Editing a minibinder against a Hyphomicrobiales cupin

The target was a cupin from Hyphomicrobiales, possibly a single domain of a longer protein. Its binding site was made up of strands and neighbouring loops, and the starting design was a 74-residue minibinder. All structures and effects on binding were computed, and none was measured.

Target sequence: MQVAATNGATDLCIFEQWVDPATGAPTHSHTVEEVLTVVAGEAEMWIENNRAVLTAGQSIIIPAHRKHGFRNLGTALLHVHAVLASPIFEASFDGAAEPVRRWVS

Starting binder and first baseline: EFVFRQGYIMSIQYGDVKLILNIFLDTPDRVSIITFIYKNGELVGFKFVDRVSKKEARRVLREAVRLYKKIVKQ

Predicted structure:
Amino acid sequence: MQVAATNGATDLCIFEQWVDPATGAPTHSHTVEEVLTVVAGEAEMWIENNRAVLTAGQSIIIPAHRKHGFRNLGTALLHVHAVLASPIFEASFDGAAEPVRRWVS
Amino acid sequence: EFVFRQGYIMSIQYGDVKLILNIFLDTPDRVSIITFIYKNGELVGFKFVDRVSKKEARRVLREAVRLYKKIVKQ
């Protein structure tokens, strides 16, 4: 399920991802706060130099501007849910020349 | 008018070269893709396409795989 500017949001976006084993989101940052929740599976999540392992029902708050990422630690599909404090998804990935901007209306 | 969007992250790897694909099915006929290619941990390929047709999405994915294979041969 997804909430964003393209379908009427003014303050938040919400999306879900299904992640194969041994892969994930490379290190990136947002200009806004994010909440990441593991719906199913097991994830390693990092914020700068701090790492945590999250399982189903657990959430992590990622402050604005902090570099972070995650990877699927398990052998099953990882299901994550994300909320950003913006009606669009904007991310700056390490090594990329320009940010990614999703769901701009 | 509820829109269900489905996001997938998958990868392929050979040695120190990894291709990561971040794919969103934005609507039944529109797809968004981020492609990442890493060699020895360094980002050497990156592309983002926003809400493109399925035909264009297939083209983007084919090019990402082609570039990945080229880097593997280096």

The first variant was I34V+F36I+D50E. In the binder's third strand, I34 lay against target F93, V100 and R102, and F36 against P26 and F93; loop residue D50 grazed target R101. The predicted consequence was much worse binding. V34 kept only target V100, I36 kept both partners, and E50 skimmed target R101 to V104. Smaller side chains may have loosened the hydrophobic packing, though no edit was isolated.

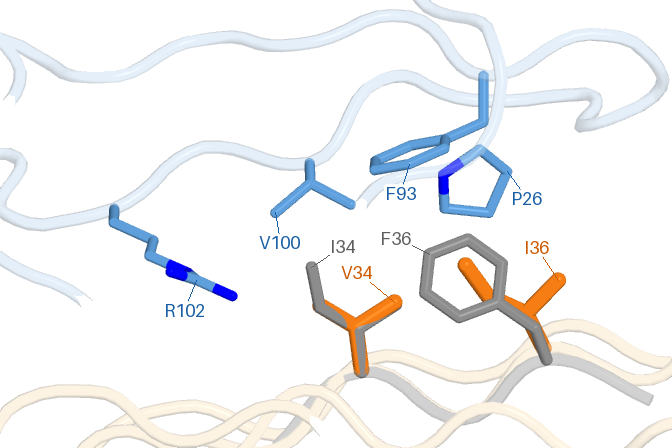
I34V+F36I near target P26, F93, V100 and R102, with old side chains gray, new ones orange and target residues blue. Each close-up shows one of several predicted models, with close polar atoms joined by dashes; the text goes by what most predictions agree on, which may be fewer bonds.

Next came V3M+I9V+D26M. Binder V3, in a loop, brushed target Q2, and second-strand D26 hydrogen-bonded to target W103. First-strand I9 rested on target Q17, V19 and G24 while pairing its backbone with W18 and D20. Following these edits, the modelled complex was far less stable. The binder could not be placed reliably, so there were no new contacts to explain the loss.

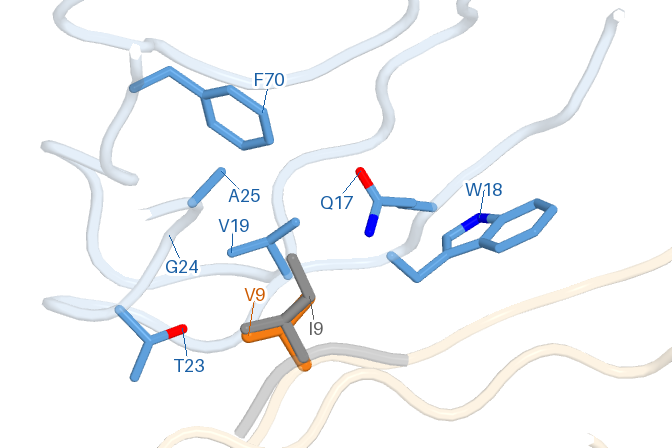
I9V near target Q17, W18, V19 and G24.

In F36I+F46Y+D50E, the edits at 36 and 50 were joined by one at fourth-strand F46, which covered target F93, A96 and V100. For this variant, binding was predicted to deteriorate sharply. I36 lost target P26, and Y46 left target F93 while hydrogen-bonding to the E98 backbone. E50 bonded to the target W103 backbone. The added polar contacts apparently could not replace the lost nonpolar packing.

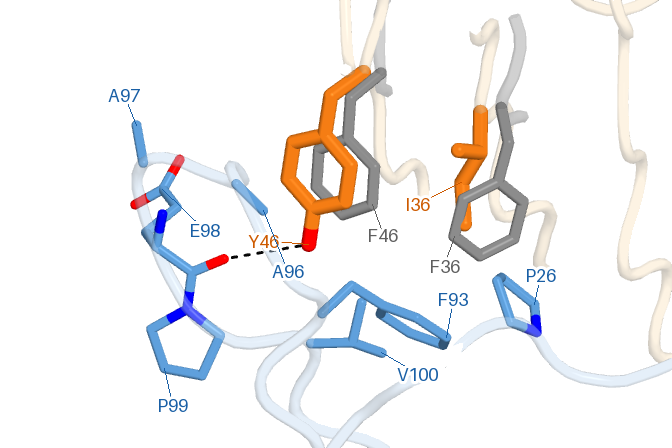
F36I+F46Y near target P26, F93, A96, E98 and V100.

I20V shortened a second-strand residue that only brushed target T23, G24 and P26. Introducing it greatly lowered predicted binding. V20 no longer reached target P26, and the hydrogen bonds from binder K18 to target A22 and binder N22 to target R102 disappeared, although binder D26 gained a salt bridge with R102. I20 may help position its neighbours, which would make it matter more than its light contacts suggest.

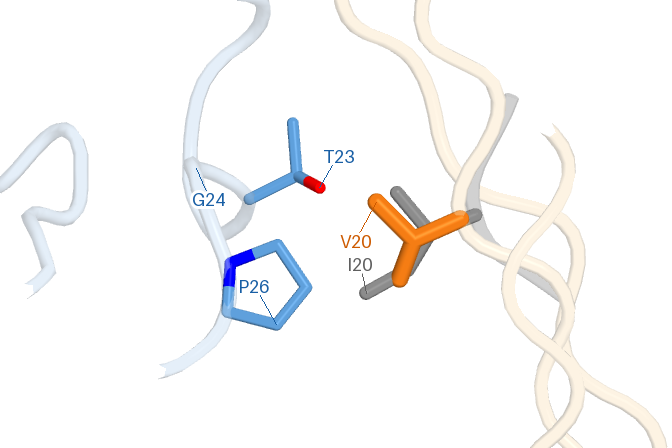
I20V near target T23, G24 and P26.

N22L+D26N+Y38W altered second-strand N22 and D26, which hydrogen-bonded to target R102 and W103 respectively, and third-strand Y38, which leaned on target P26. In this binder, the combination was a large predicted setback. No dependable bound arrangement emerged. A leucine side chain cannot hydrogen-bond and tryptophan needs more room than tyrosine, but either explanation remained a guess.

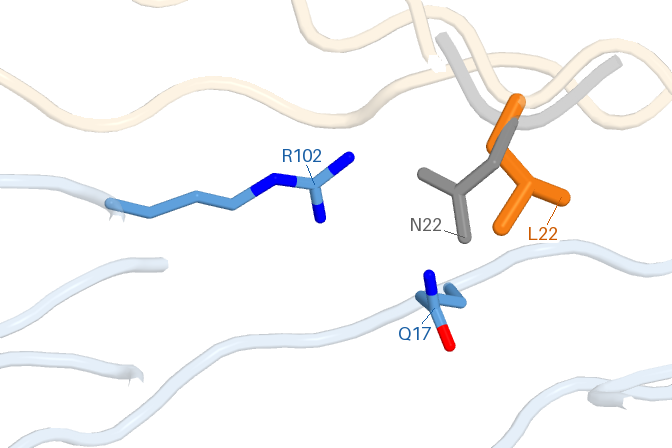
N22L near target Q17 and R102, with the variant laid onto the earlier design's pose.

I9H replaced the first-strand isoleucine lying on target Q17, V19 and G24. When evaluated, the edit badly hurt computed binding. H9 kept the backbone pairing, touched target Q17, V19 and A25, and added hydrogen bonds to Q17 and the G24 backbone. Burying a polar ring may have cost more in lost hydration than those bonds returned.

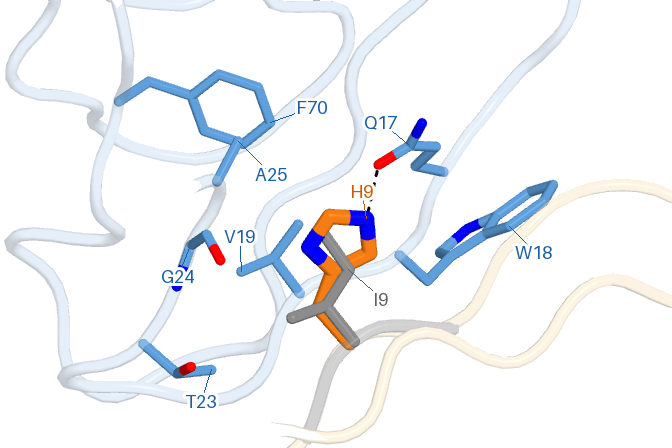
I9H near target Q17, V19, G24 and A25.

Y8W enlarged the adjacent first-strand residue, which rested against target W18. The predicted result was that binding held about level, and the baseline stayed. W8 lay against target D20 instead and hydrogen-bonded to it, while binder N22 and I34 lost their contacts with target R102. The gains and losses plausibly cancelled.

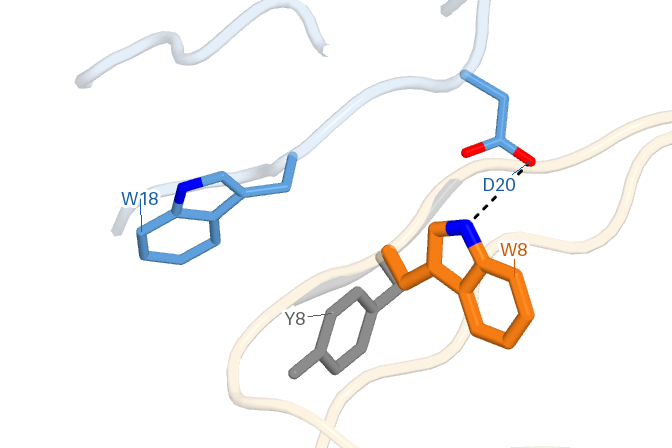
Y8W near target W18 and D20.

F36V removed the third-strand ring that spanned target P26 and F93. After this edit, the complex was predicted to be much less stable. V36 made no consistent contact with the target, and binder I34 lost target R102. Binder I20 picked up target P26 and binder R5 bonded to target Q2, apparently without compensating. Valine was probably too short to fill the space between the proline and the aromatic ring.

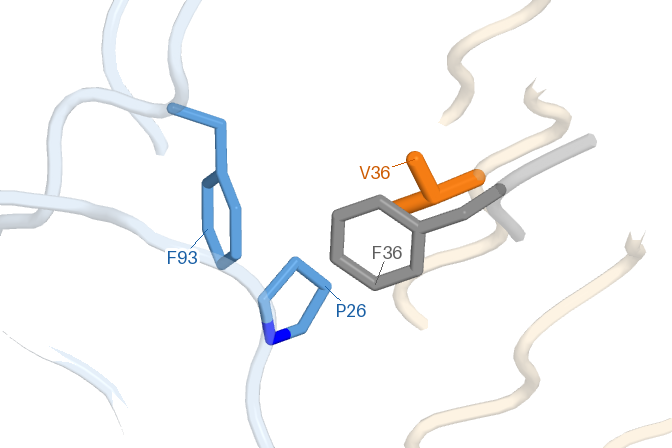
F36V near target P26 and F93.

Q6R changed a loop residue ahead of the first strand, where glutamine sat against target W18. For this variant, predicted binding improved, and it became the baseline. R6 kept the W18 contact and added a salt bridge with target E16. Arginine likely suited the spot because its long chain could lie along the tryptophan while its positive tip reached the acid.

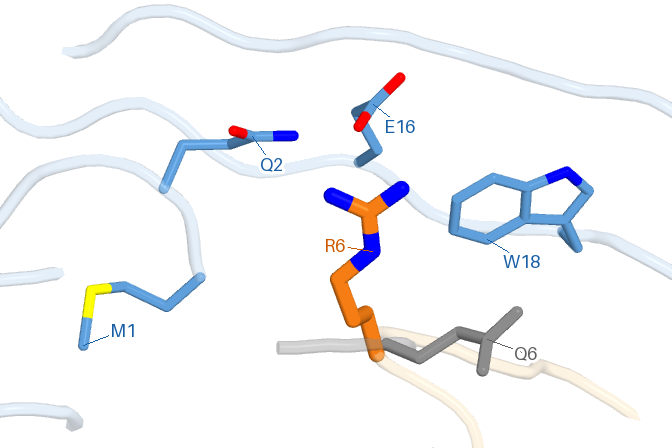
Q6R near target M1, E16 and W18.

R6Q+M10Q+F24E took away that salt-bridging arginine and changed two strand residues. Binder M10 grazed target D20 and T23, and binder F24 nestled among target F15, Q17, R102 and W103. Introducing these edits left expected binding roughly intact, and they were not kept. Q6 lost the salt bridge and Q10 skimmed target D20. E24 stayed against target R102 and W103 and bonded to the M1 backbone, while binder S11 and S32 gained hydrogen bonds. Since reversing Q6R should have cost something, the other edits may have made up for it.

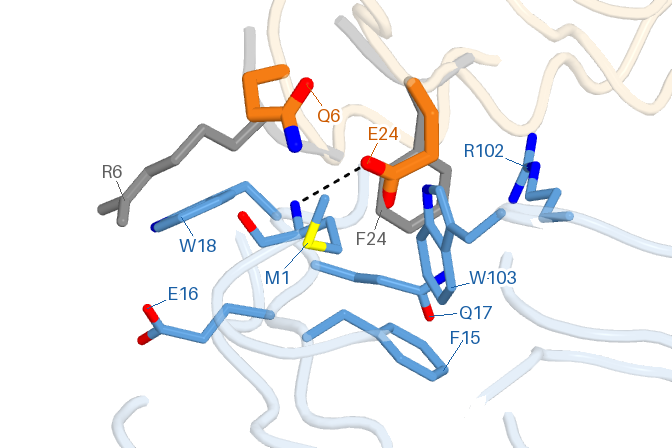
R6Q+F24E near target M1, E16, W18, R102 and W103.

D16N+F24E+E42K combined the same second-strand edit with changes at loop residue D16 and fourth-strand E42, neither in regular contact with the target. Introduced into this binder, the set was a predicted improvement and joined Q6R in the baseline. E24 lay against target W103 alone, N16 and K42 stayed off the interface, and binder F46 lost target V100. The contacts did not explain the gain. An acid near target R102, or the removal of negative charge elsewhere, might have contributed.

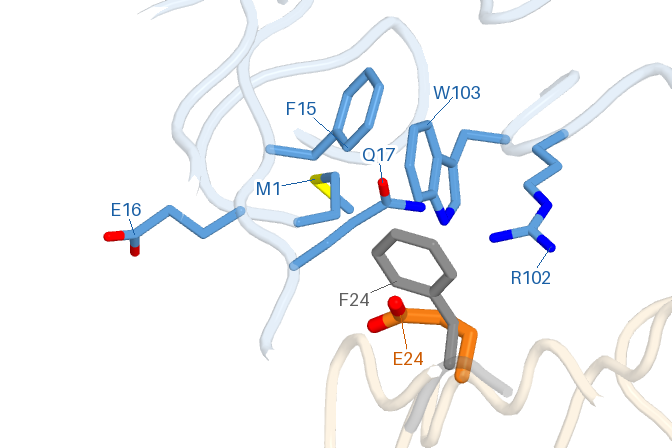
F24E near target F15, Q17, R102 and W103.

D50W put a large ring in the loop where aspartate lightly met target R101. On evaluation, it severely hurt modelled binding. W50 settled against target R102 and W103, and new contacts formed elsewhere, but neighbouring binder R51 lost its hydrogen bond to the target V104 backbone. The bulk may have pushed the loop out of a favourable position.

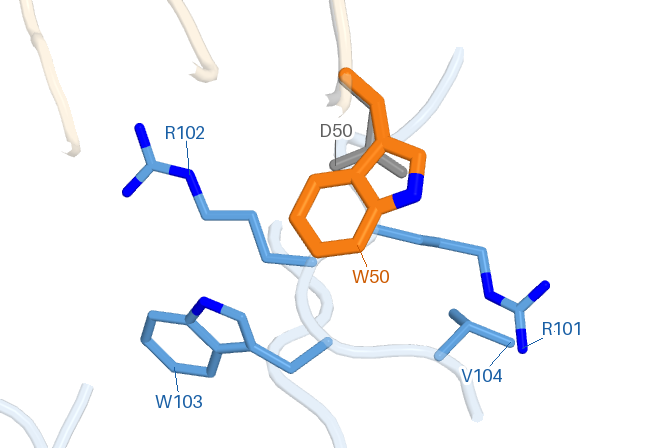
D50W near target R101, R102, W103 and V104.

M10Q+E24M+D50Y changed the binder glutamate beside target W103, along with the lightly engaged M10 and D50. The computed consequence was far weaker binding. Q10 remained peripheral, M24 and Y50 both touched target R102 and W103, and Y50 bonded to the backbone of target W103 and V104. Binder R51 again lost its bond to V104. The resemblance to D50W suggested trouble from a ring at 50, though losing E24 could also have mattered.

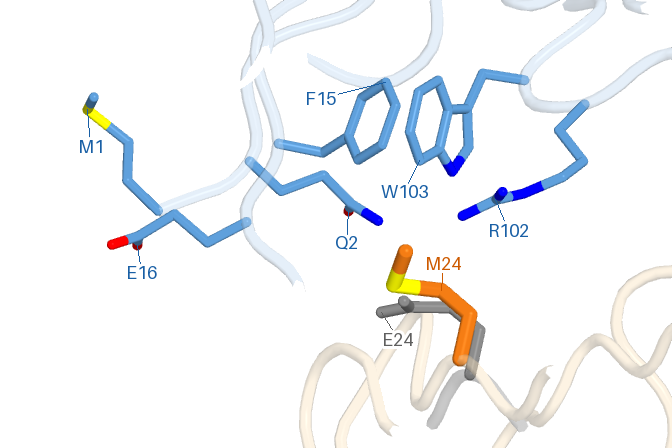
E24M near target M1, R102 and W103.

R6Y+I20L+D50S replaced the binder arginine paired with target E16, the isoleucine skimming target T23, G24 and P26, and the aspartate near target R101. With these edits, the modelled complex was much less stable. Y6 lay on target W18 without a salt bridge, L20 pressed on target P26, and S50 had no lasting partner. Binder K18 also lost its bond to target A22. The missing charge pair was a plausible contributor.

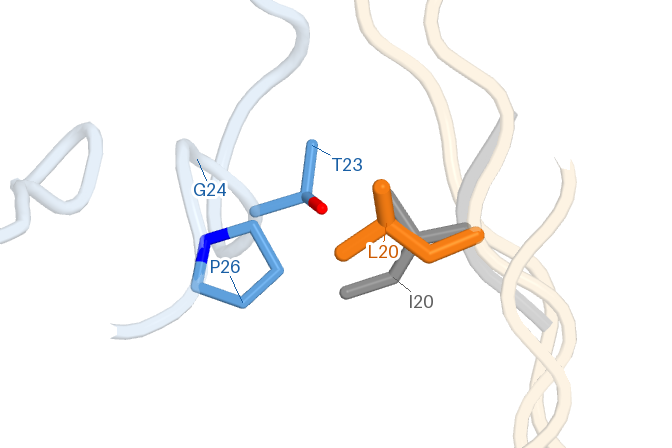
I20L near target T23, G24 and P26.

I20F+L43S+F48M enlarged that same isoleucine and edited the fourth strand, where L43 covered target G95 and A96 and F48 lay along target V100, R101 and R102. Binding for this variant was expected to deteriorate steeply. F20 reached target P26, S43 bonded to the target G95 backbone but left A96, and M48 retained only target V100. Binder I34 lost target F93. Thinner coverage by the fourth strand may have outweighed the added contacts.

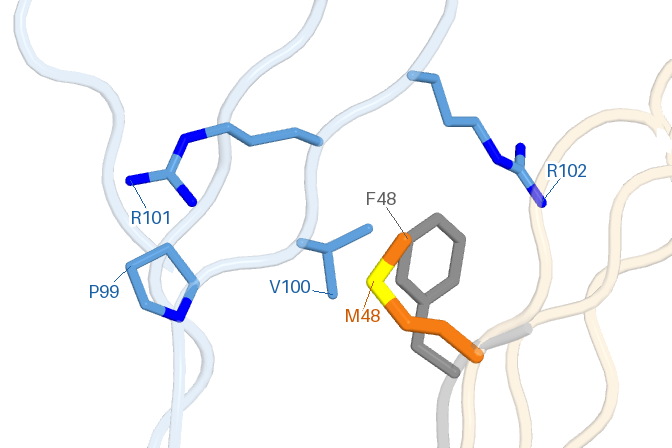
F48M near target V100, R101 and R102.

F48Y added a hydroxyl to the ring lying along target V100 to R102. Introducing it left predicted binding about the same, and the baseline was unchanged. Y48 kept target V100 and R101 and bonded to the R101 backbone, but lost R102. Binder E24 and F46 slipped off target W103 and F93 respectively. Keeping the ring probably preserved enough packing for an even trade.

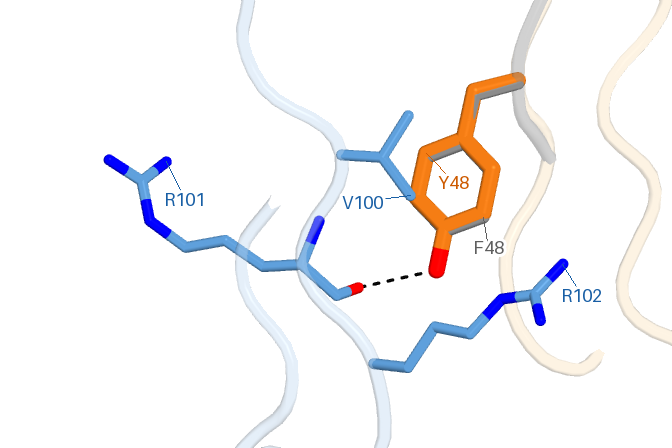
F48Y near target V100, R101 and R102.

S11T+I34V+F48L changed first-strand S11, which touched target T23, and shrank I34 and F48, which together covered target F93 and V100 to R102. In this binder, the edits were a major setback for computed binding. The complex had no reliable geometry from which to read contacts. Trimming two side chains over the same patch may have undermined it, although S11T could not be excluded.

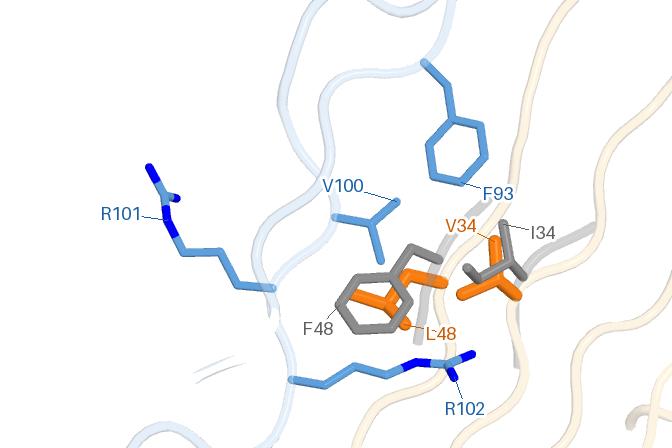
I34V+F48L near target F93, V100, R101 and R102.

The best design overall carried Q6R+D16N+F24E+E42K. It was predicted to bind far better than the start, with a confidently modelled interface.

Final sequence: EFVFRRGYIMSIQYGNVKLILNIELDTPDRVSIITFIYKNGKLVGFKFVDRVSKKEARRVLREAVRLYKKIVKQ

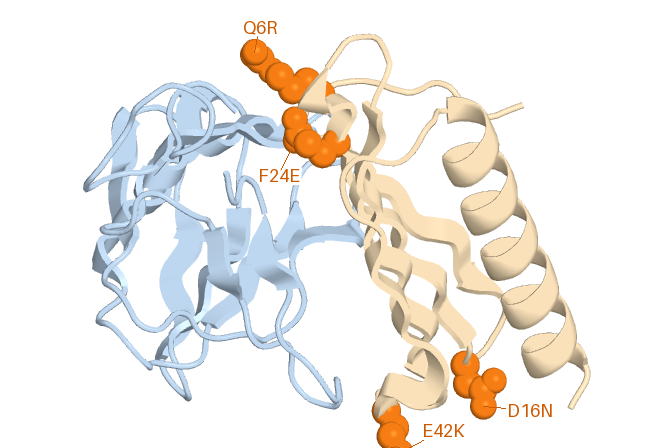
The whole final complex, with the target pale blue, the binder pale orange and side chains that differ from the start as orange spheres.

The predictions favoured a binder that paired its backbone at G7 and I9 with target W18 and D20, with isoleucine preferred over histidine at 9. Arginine at binder position 6, reaching target E16, was the one gain traced to a single edit. Glutamate at 24 was favoured together with N16 and K42, their separate shares unknown. Binder K18, N22, D26 and R51 supplied hydrogen bonds to target A22, R102, W103 and V104 respectively.

Across target P26, F93, A96 and V100, the predictions favoured full-sized hydrophobic side chains. The evidence was direct for binder F36 and the lightly touching I20, and came only from combined edits for I34, L43, F46 and F48. Swapping one aromatic for another was tolerated at binder positions 8 and 48. The changes to avoid were shrinking this hydrophobic face, placing a polar ring at 9 and putting a bulky ring in place of D50, since extra hydrogen bonds repeatedly failed to rescue predicted binding in such variants.